The target was a putative DNA-binding transcriptional regulator from Enterobacterales, possibly a single domain of it.

Target sequence: MIAAWTGRDAGDTQMILHTHALLGEVLAFRLGRETILLRTGWTQFDAQKTEQIFEVITCHIDFILHGLSQRSLG

Starting nanobody, numbered sequentially along the chain: EVQLVESGGGLVQAGGSLRLSCAASGRTSYIVVMGWFRQAPGKERTFVARIMVPSDSIYYADSVKGRFTISRDNAKNTVYLQMNSLKPEDTAIYYCAAFDFDLETGLEVYWGQGTQVTVSS

Predicted structure:
Amino acid sequence: MIAAWTGRDAGDTQMILHTHALLGEVLAFRLGRETILLRTGWTQFDAQKTEQIFEVITCHIDFILHGLSQRSLG
Amino acid sequence: EVQLVESGGGLVQAGGSLRLSCAASGRTSYIVVMGWFRQAPGKERTFVARIMVPSDSIYYADSVKGRFTISRDNAKNTVYLQMNSLKPEDTAIYYCAAFDFDLETGLEVYWGQGTQVTVSS
């Protein structure tokens, strides 16, 4: 998934682990919604709250893709 | 639930230019990355360019850097690939792709059907 967007080999162990970590944080937002509400003080998820989560995940994906592109972790 | 439709492919002489378009439809609000990949005859699909949403951060494969420009029109959910100084080795089926995040379904990648680009010399 992530490896294709960087031009790196999908079978590389580092790429596998980065992909797994990203999927894990996405899962945490999907399953940990009650904790998010408690910690943020939000009463519900609406479009603006969902947009804030989207911005965070987009930022992480940008960092991961940039850092892994080409000969990244030298 | 995202559909991607590419257009703008065709036959062009070496040194020429083409502009590819990719229109996204469906539930497009959660697209995180859009980009272009290409598949030459007998080869694997390879990365060409990506653009992050909403930051507009851009990255190119080394083989196209300086010749291709990716851009997008947020109002129309459309991404573009301007291809200049085309070479025969750019001949491929070009695929649009979108990387999507939805709190209910997680991360997904969507692909278009592809558009053929043939560079003759």

All structures and outcomes described here came from model predictions, and none from experiment.

## Variant 1: F99M and E104D

Together, the CDR3 mutations F99M and E104D likely favored complex formation, by a large predicted margin over the starting design. M99 kept the phenylalanine's contacts with target M1 and W5 but not I61. The shorter D104 preserved both a salt bridge to target R33 and a backbone hydrogen bond to target R30. Next door, binder L103 settled against target R33, moving its backbone hydrogen bond there from R30. The loop may have seated better, though neither mutation could be credited alone. This variant became the baseline.

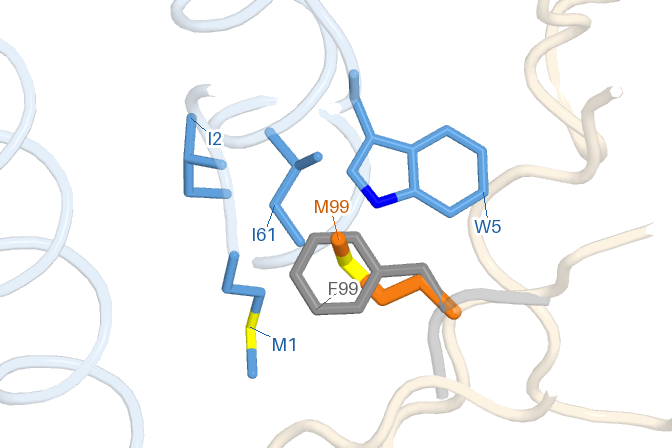
F99M beside target M1, W5 and I61, with the old side chain in gray, the new one in orange and target residues in blue. In every panel, a dashed line is a polar contact in that particular model; the text counts only contacts that most of the models share.

## Variant 2: T105E and L107M

Much weaker binding was computed for T105E with L107M, both in CDR3. T105 had only grazed target R30, and the glutamate found no stable partner despite its complementary charge. M107 retained target M1 and L22 but lost V26 and I61, so branched leucine may have filled this hydrophobic patch better. Neither mutation was kept.

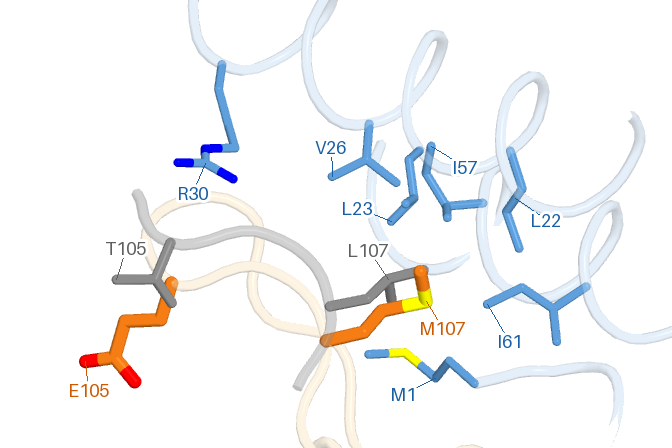
L107M and T105E with target M1, L22, V26, R30 and I61.

## Variant 3: A98G and M99F

With A98G and the reversion M99F, predicted affinity decreased. Binder position 98 stayed marginal to target W5, and F99 reached target M1 and W5 just as methionine had. Binder L103's backbone hydrogen bond returned from target R33 to R30. A preference for methionine and a glycine-loosened CDR3 were both plausible explanations. The baseline stood.

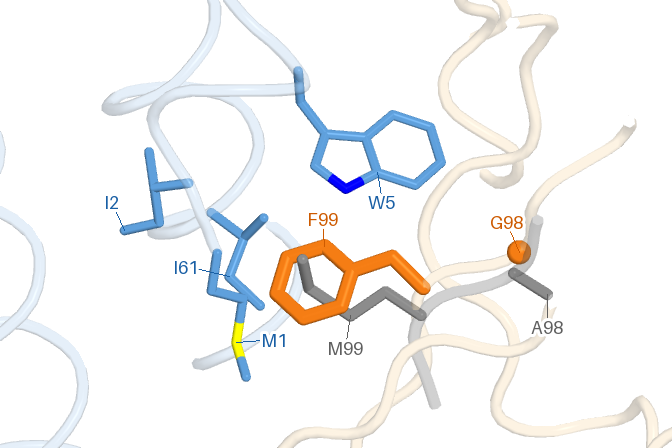
M99F and A98G near target M1, W5 and I61.

## Variant 4: Y59R and F101Y

For Y59R in CDR2 with F101Y in CDR3, predicted binding moved downward. R59 still lay against target S69 but lacked the tyrosine's hydrogen bond to its backbone. Y101 kept target F54 and I57 and exchanged I53 for V26, bringing a hydroxyl into nonpolar surroundings. Either change could have been costly, and both were dropped.

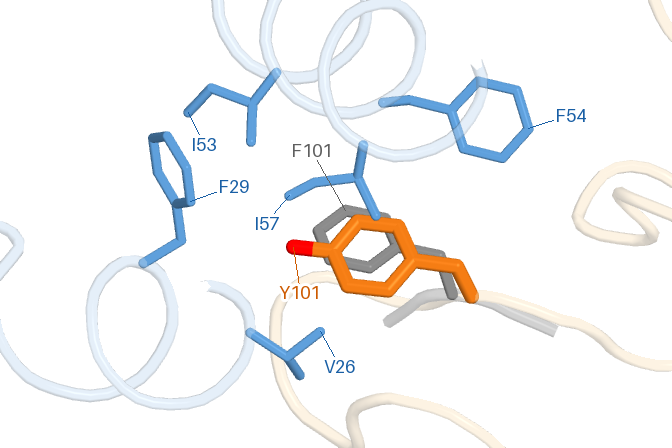
F101Y among target V26, I53, F54 and I57.

## Variant 5: A97E and D104N

Relative to the baseline, A97E with D104N was predicted to bind worse. N104 kept the backbone hydrogen bond to target R30, but its neutral amide reduced the salt bridge with target R33 to a hydrogen bond. At the base of CDR3, E97 still met target W5, placing a charge where a small nonpolar group had been. Both changes looked chemically unfavorable, and neither was retained.

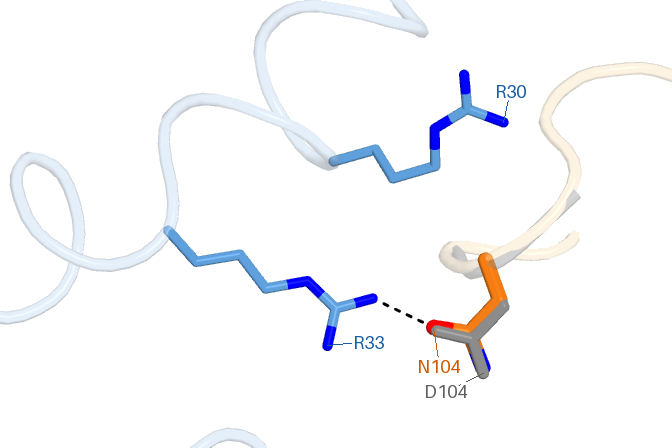
D104N facing target R30 and R33.

## Variant 6: P54L and S57R

Compared with the baseline, the binder carrying P54L and S57R in CDR2 showed a gain in predicted affinity. Proline had contacted only target T58, whereas leucine extended along the helix to target F54 and E55 as well. Serine had scarcely reached target D62, whereas arginine formed a salt bridge with it and rested against target H66. The longer side chains apparently made use of nearby free surface, and both entered the new baseline.

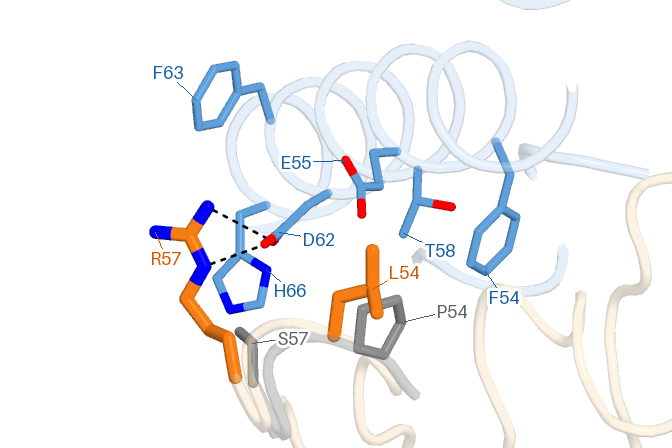
P54L and S57R alongside target F54, E55, T58, D62 and H66.

## Variant 7: Y30V and F101L

Y30V in CDR1, combined with F101L, likely disfavored complex formation. Binder Y30 had spanned target T50, E51 and F54, of which valine reached only F54. L101 held target F54 and I57 but traded I53 for V26. Staying hydrophobic seemed insufficient when both aromatic rings were removed. The baseline was unchanged.

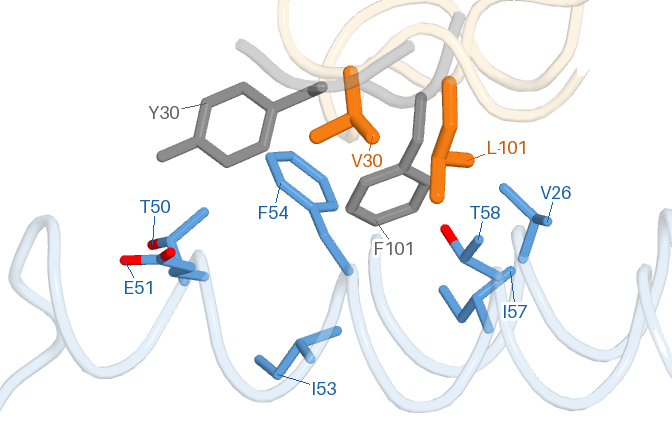
F101L and Y30V around target V26, T50, E51, I53, F54 and I57.

## Variant 8: T105V and V109I

Essentially unaltered binding was computed for T105V with V109I in CDR3. Like threonine, V105 merely brushed target R30. I109 kept the contact with target M1 and added W5, without evident benefit. These positions appeared to tolerate conservative changes, but neither mutation was carried forward.

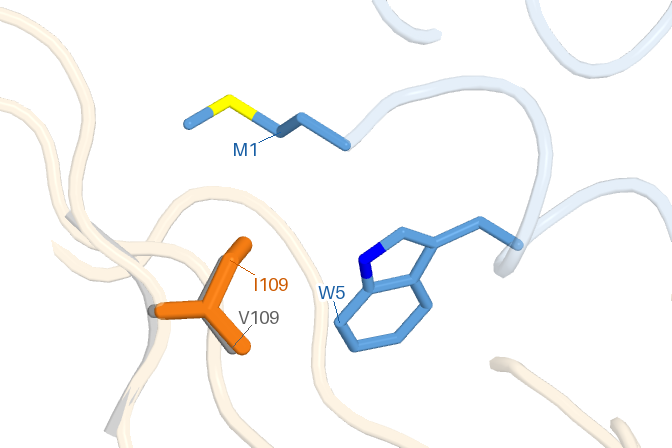
V109I next to target M1 and W5.

## Variant 9: Y30I and G35F

With Y30I and G35F in CDR1, predicted affinity fell sharply. The binder could not be placed reliably, so no new contacts could be read. In the baseline, Y30 had covered target T50, E51 and F54, while G35 sat at the fringe of target W5. A phenyl ring may not have fitted where glycine had been, although that remained conjecture. Both were discarded.

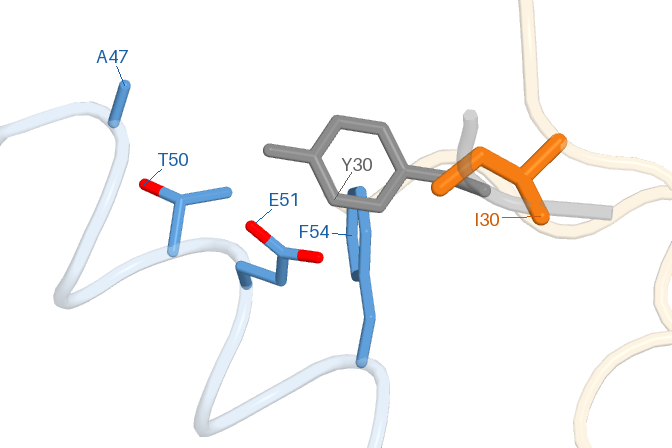
Y30I with target T50, E51 and F54.

## Variant 10: Y30D and F101A

For Y30D with F101A, the predicted direction of binding was downward. Binder D30 lost target T50 and E51 and only skimmed F54, while A101 lost target I53 and hardly reached F54 or I57. Binder L103 also lost hold of target F29 and R33. Shrinking both rings presumably left hydrophobic surface uncovered, and the baseline remained.

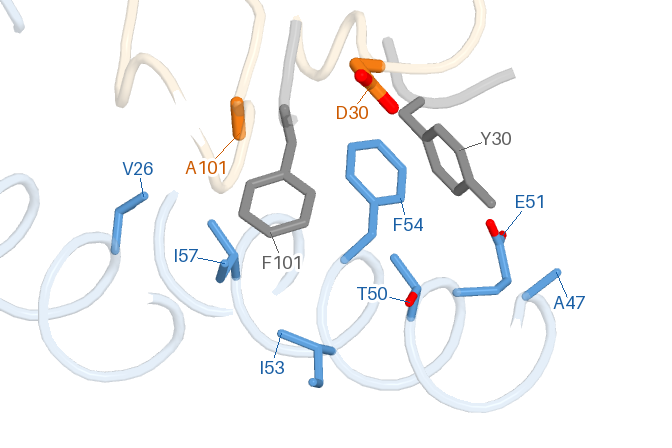
F101A and Y30D near target T50, E51, I53, F54 and I57.

## Variant 11: Y30N and F101V

Against the baseline, Y30N with F101V was expected to bind less well. Neutral N30 engaged target F54 as faintly as aspartate had, suggesting that charge alone had not been the problem. V101 retained only target I57, and binder L103 again left target F29. Neither mutation was adopted.

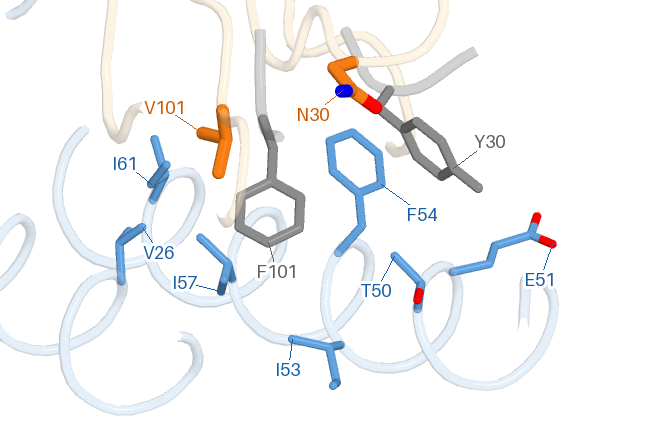
F101V and Y30N with target T50, E51, I53, F54 and I57.

## Variant 12: Y30I and R57S

The binder carrying Y30I and R57S lost predicted affinity compared with the baseline. I30 made only glancing contact with target F54, and the return to serine removed the salt bridge to target D62 and the contact with H66. Because Y30I could be placed here, G35F became the likelier cause of the unreliable placement in variant 9. The baseline was kept.

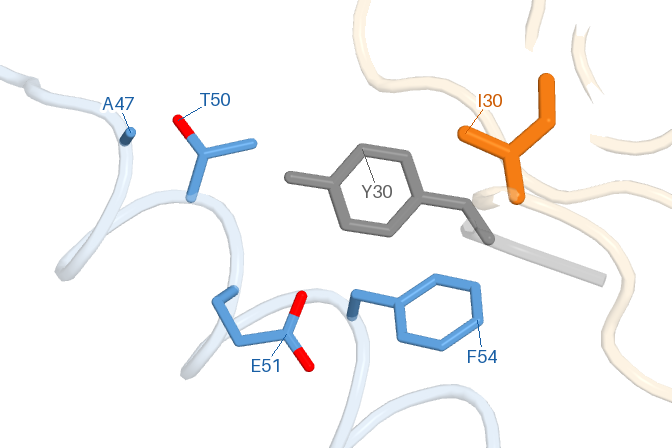
Y30I beside target T50, E51 and F54.

## Variant 13: R57Q and F101V

R57Q with F101V likely disfavored complex formation strongly. Uncharged Q57 could not form the salt bridge and only grazed target D62 and H66. V101 touched target F54 and I57 but not I53. The predicted loss exceeded that of variant 11, which shared F101V, hinting that binder R57 mattered more than Y30 in this setting. Both mutations were set aside.

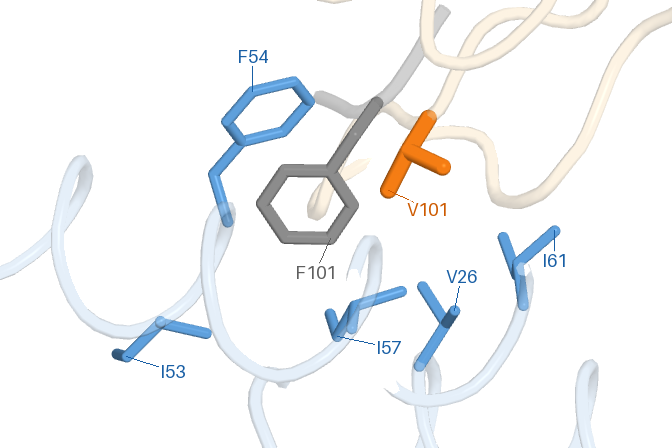
F101V among target I53, F54 and I57.

## Variant 14: Y30S and Y59P

Weaker binding was computed for Y30S with Y59P. Serine gave up target T50 and E51 and hardly met F54. P59 made no lasting contact, losing both the packing and the backbone hydrogen bond at target S69; proline may also have disturbed the binder's strand. The baseline kept both tyrosines.

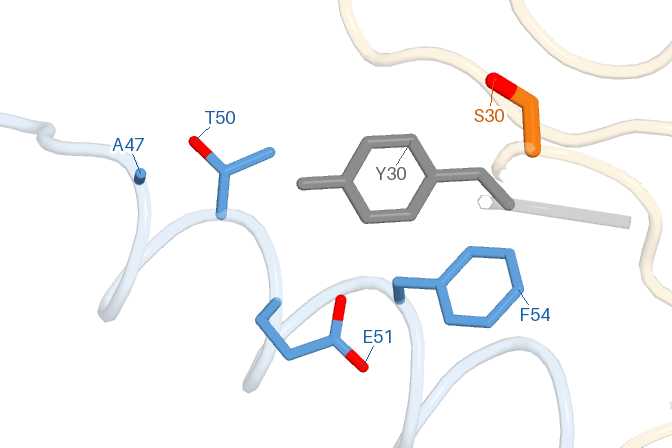
Y30S near target T50, E51 and F54.

## Variant 15: Y59I and F101I

With Y59I and F101I, predicted affinity decreased greatly. I59 lay against target S69 but had no hydroxyl to bond with its backbone. I101 kept target F54 and I57, shifting from I53 toward T58 and I61, while binder R50 lost its packing against target L65. The new contacts apparently did not compensate, and neither mutation was kept.

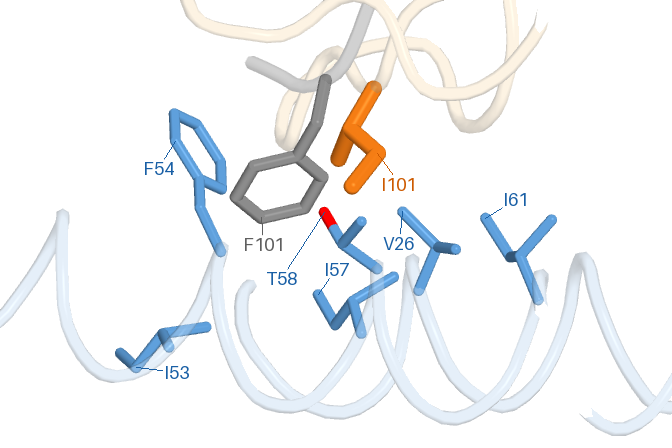
F101I with target I53, F54, I57, T58 and I61.

## Variant 16: M52I and F101V

For M52I in CDR2 with F101V, predicted binding moved steeply downward. I52 still met target D62 but lost I61, perhaps for want of methionine's reach. V101 contacted target V26 and I57 without I53 or F54. As in the other F101V variants, binder L103 lost target F29 and its hydrogen bond to R33, suggesting that the ring helped position the loop. The baseline stayed.

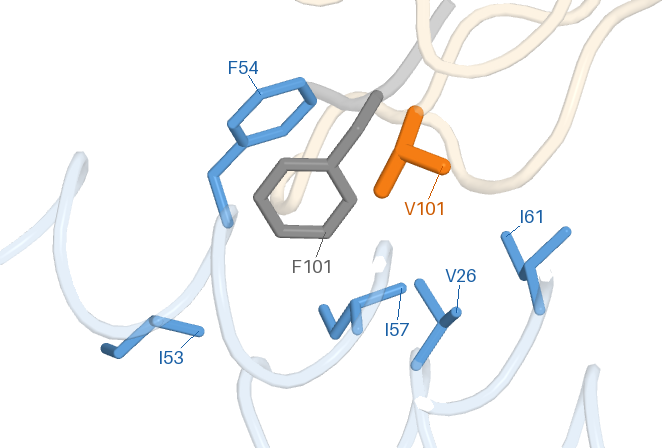
F101V near target V26, I53, F54 and I57.

## Variant 17: R50T and D104T

Relative to the baseline, R50T in CDR2 with D104T was predicted to bind far worse. Binder R50 had lain against target W5 and L65, hydrogen-bonding to both backbones and to target S69. Threonine kept only the W5 packing. T104 preserved the backbone hydrogen bond to target R30 but lost the salt bridge to R33. Polar anchors thus vanished from both loops, their separate costs unresolved, and neither mutation was retained.

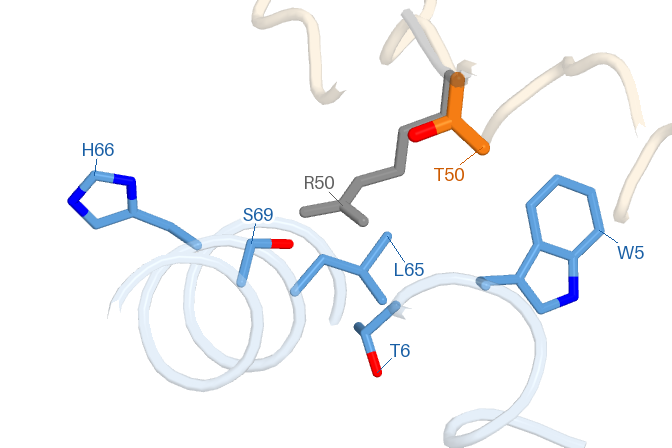
R50T with target W5, L65 and S69.

## The resulting design

The best design was variant 6, carrying P54L, S57R, F99M and E104D. It was predicted to bind far better than the starting nanobody, with a confidently modelled interface.

Final sequence: EVQLVESGGGLVQAGGSLRLSCAASGRTSYIVVMGWFRQAPGKERTFVARIMVLSDRIYYADSVKGRFTISRDNAKNTVYLQMNSLKPEDTAIYYCAAMDFDLDTGLEVYWGQGTQVTVSS

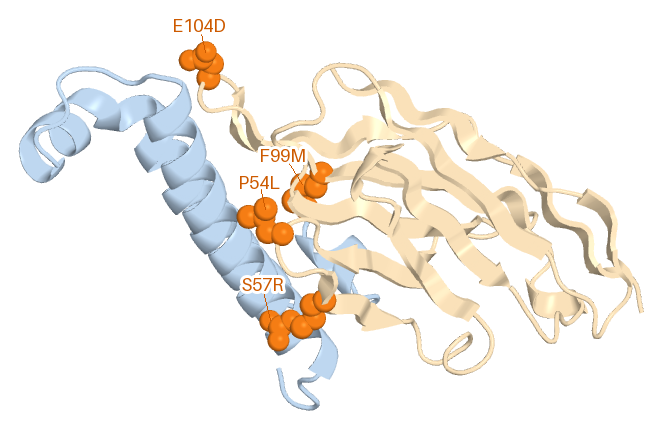
The whole final complex, with the target in pale blue, the binder in pale orange and the side chains that differ from the start as orange spheres.

Because mutations came in pairs, preferences at single positions remained inferences. The predictions favored broad hydrophobic coverage of the target helix bearing I53, F54, I57, T58 and I61. Aromatic Y30 and F101 supplied it, along with binder V32, M52 and L54, while binder L103 and L107 reached target F29 and V26. Target W5 was surrounded by binder V33, F37, F47, A97 and M99.

Around this packing, the predictions favored specific polar partners: arginine at binder position 57 for target D62, aspartate at 104 for target R33, arginine at 50 for target W5, L65 and S69, and tyrosine at 59 for the backbone of target S69. They argued against replacing the rings at binder positions 30, 59 and 101, removing those charges, or introducing bulk at 35 or an acid at 97 beside target W5.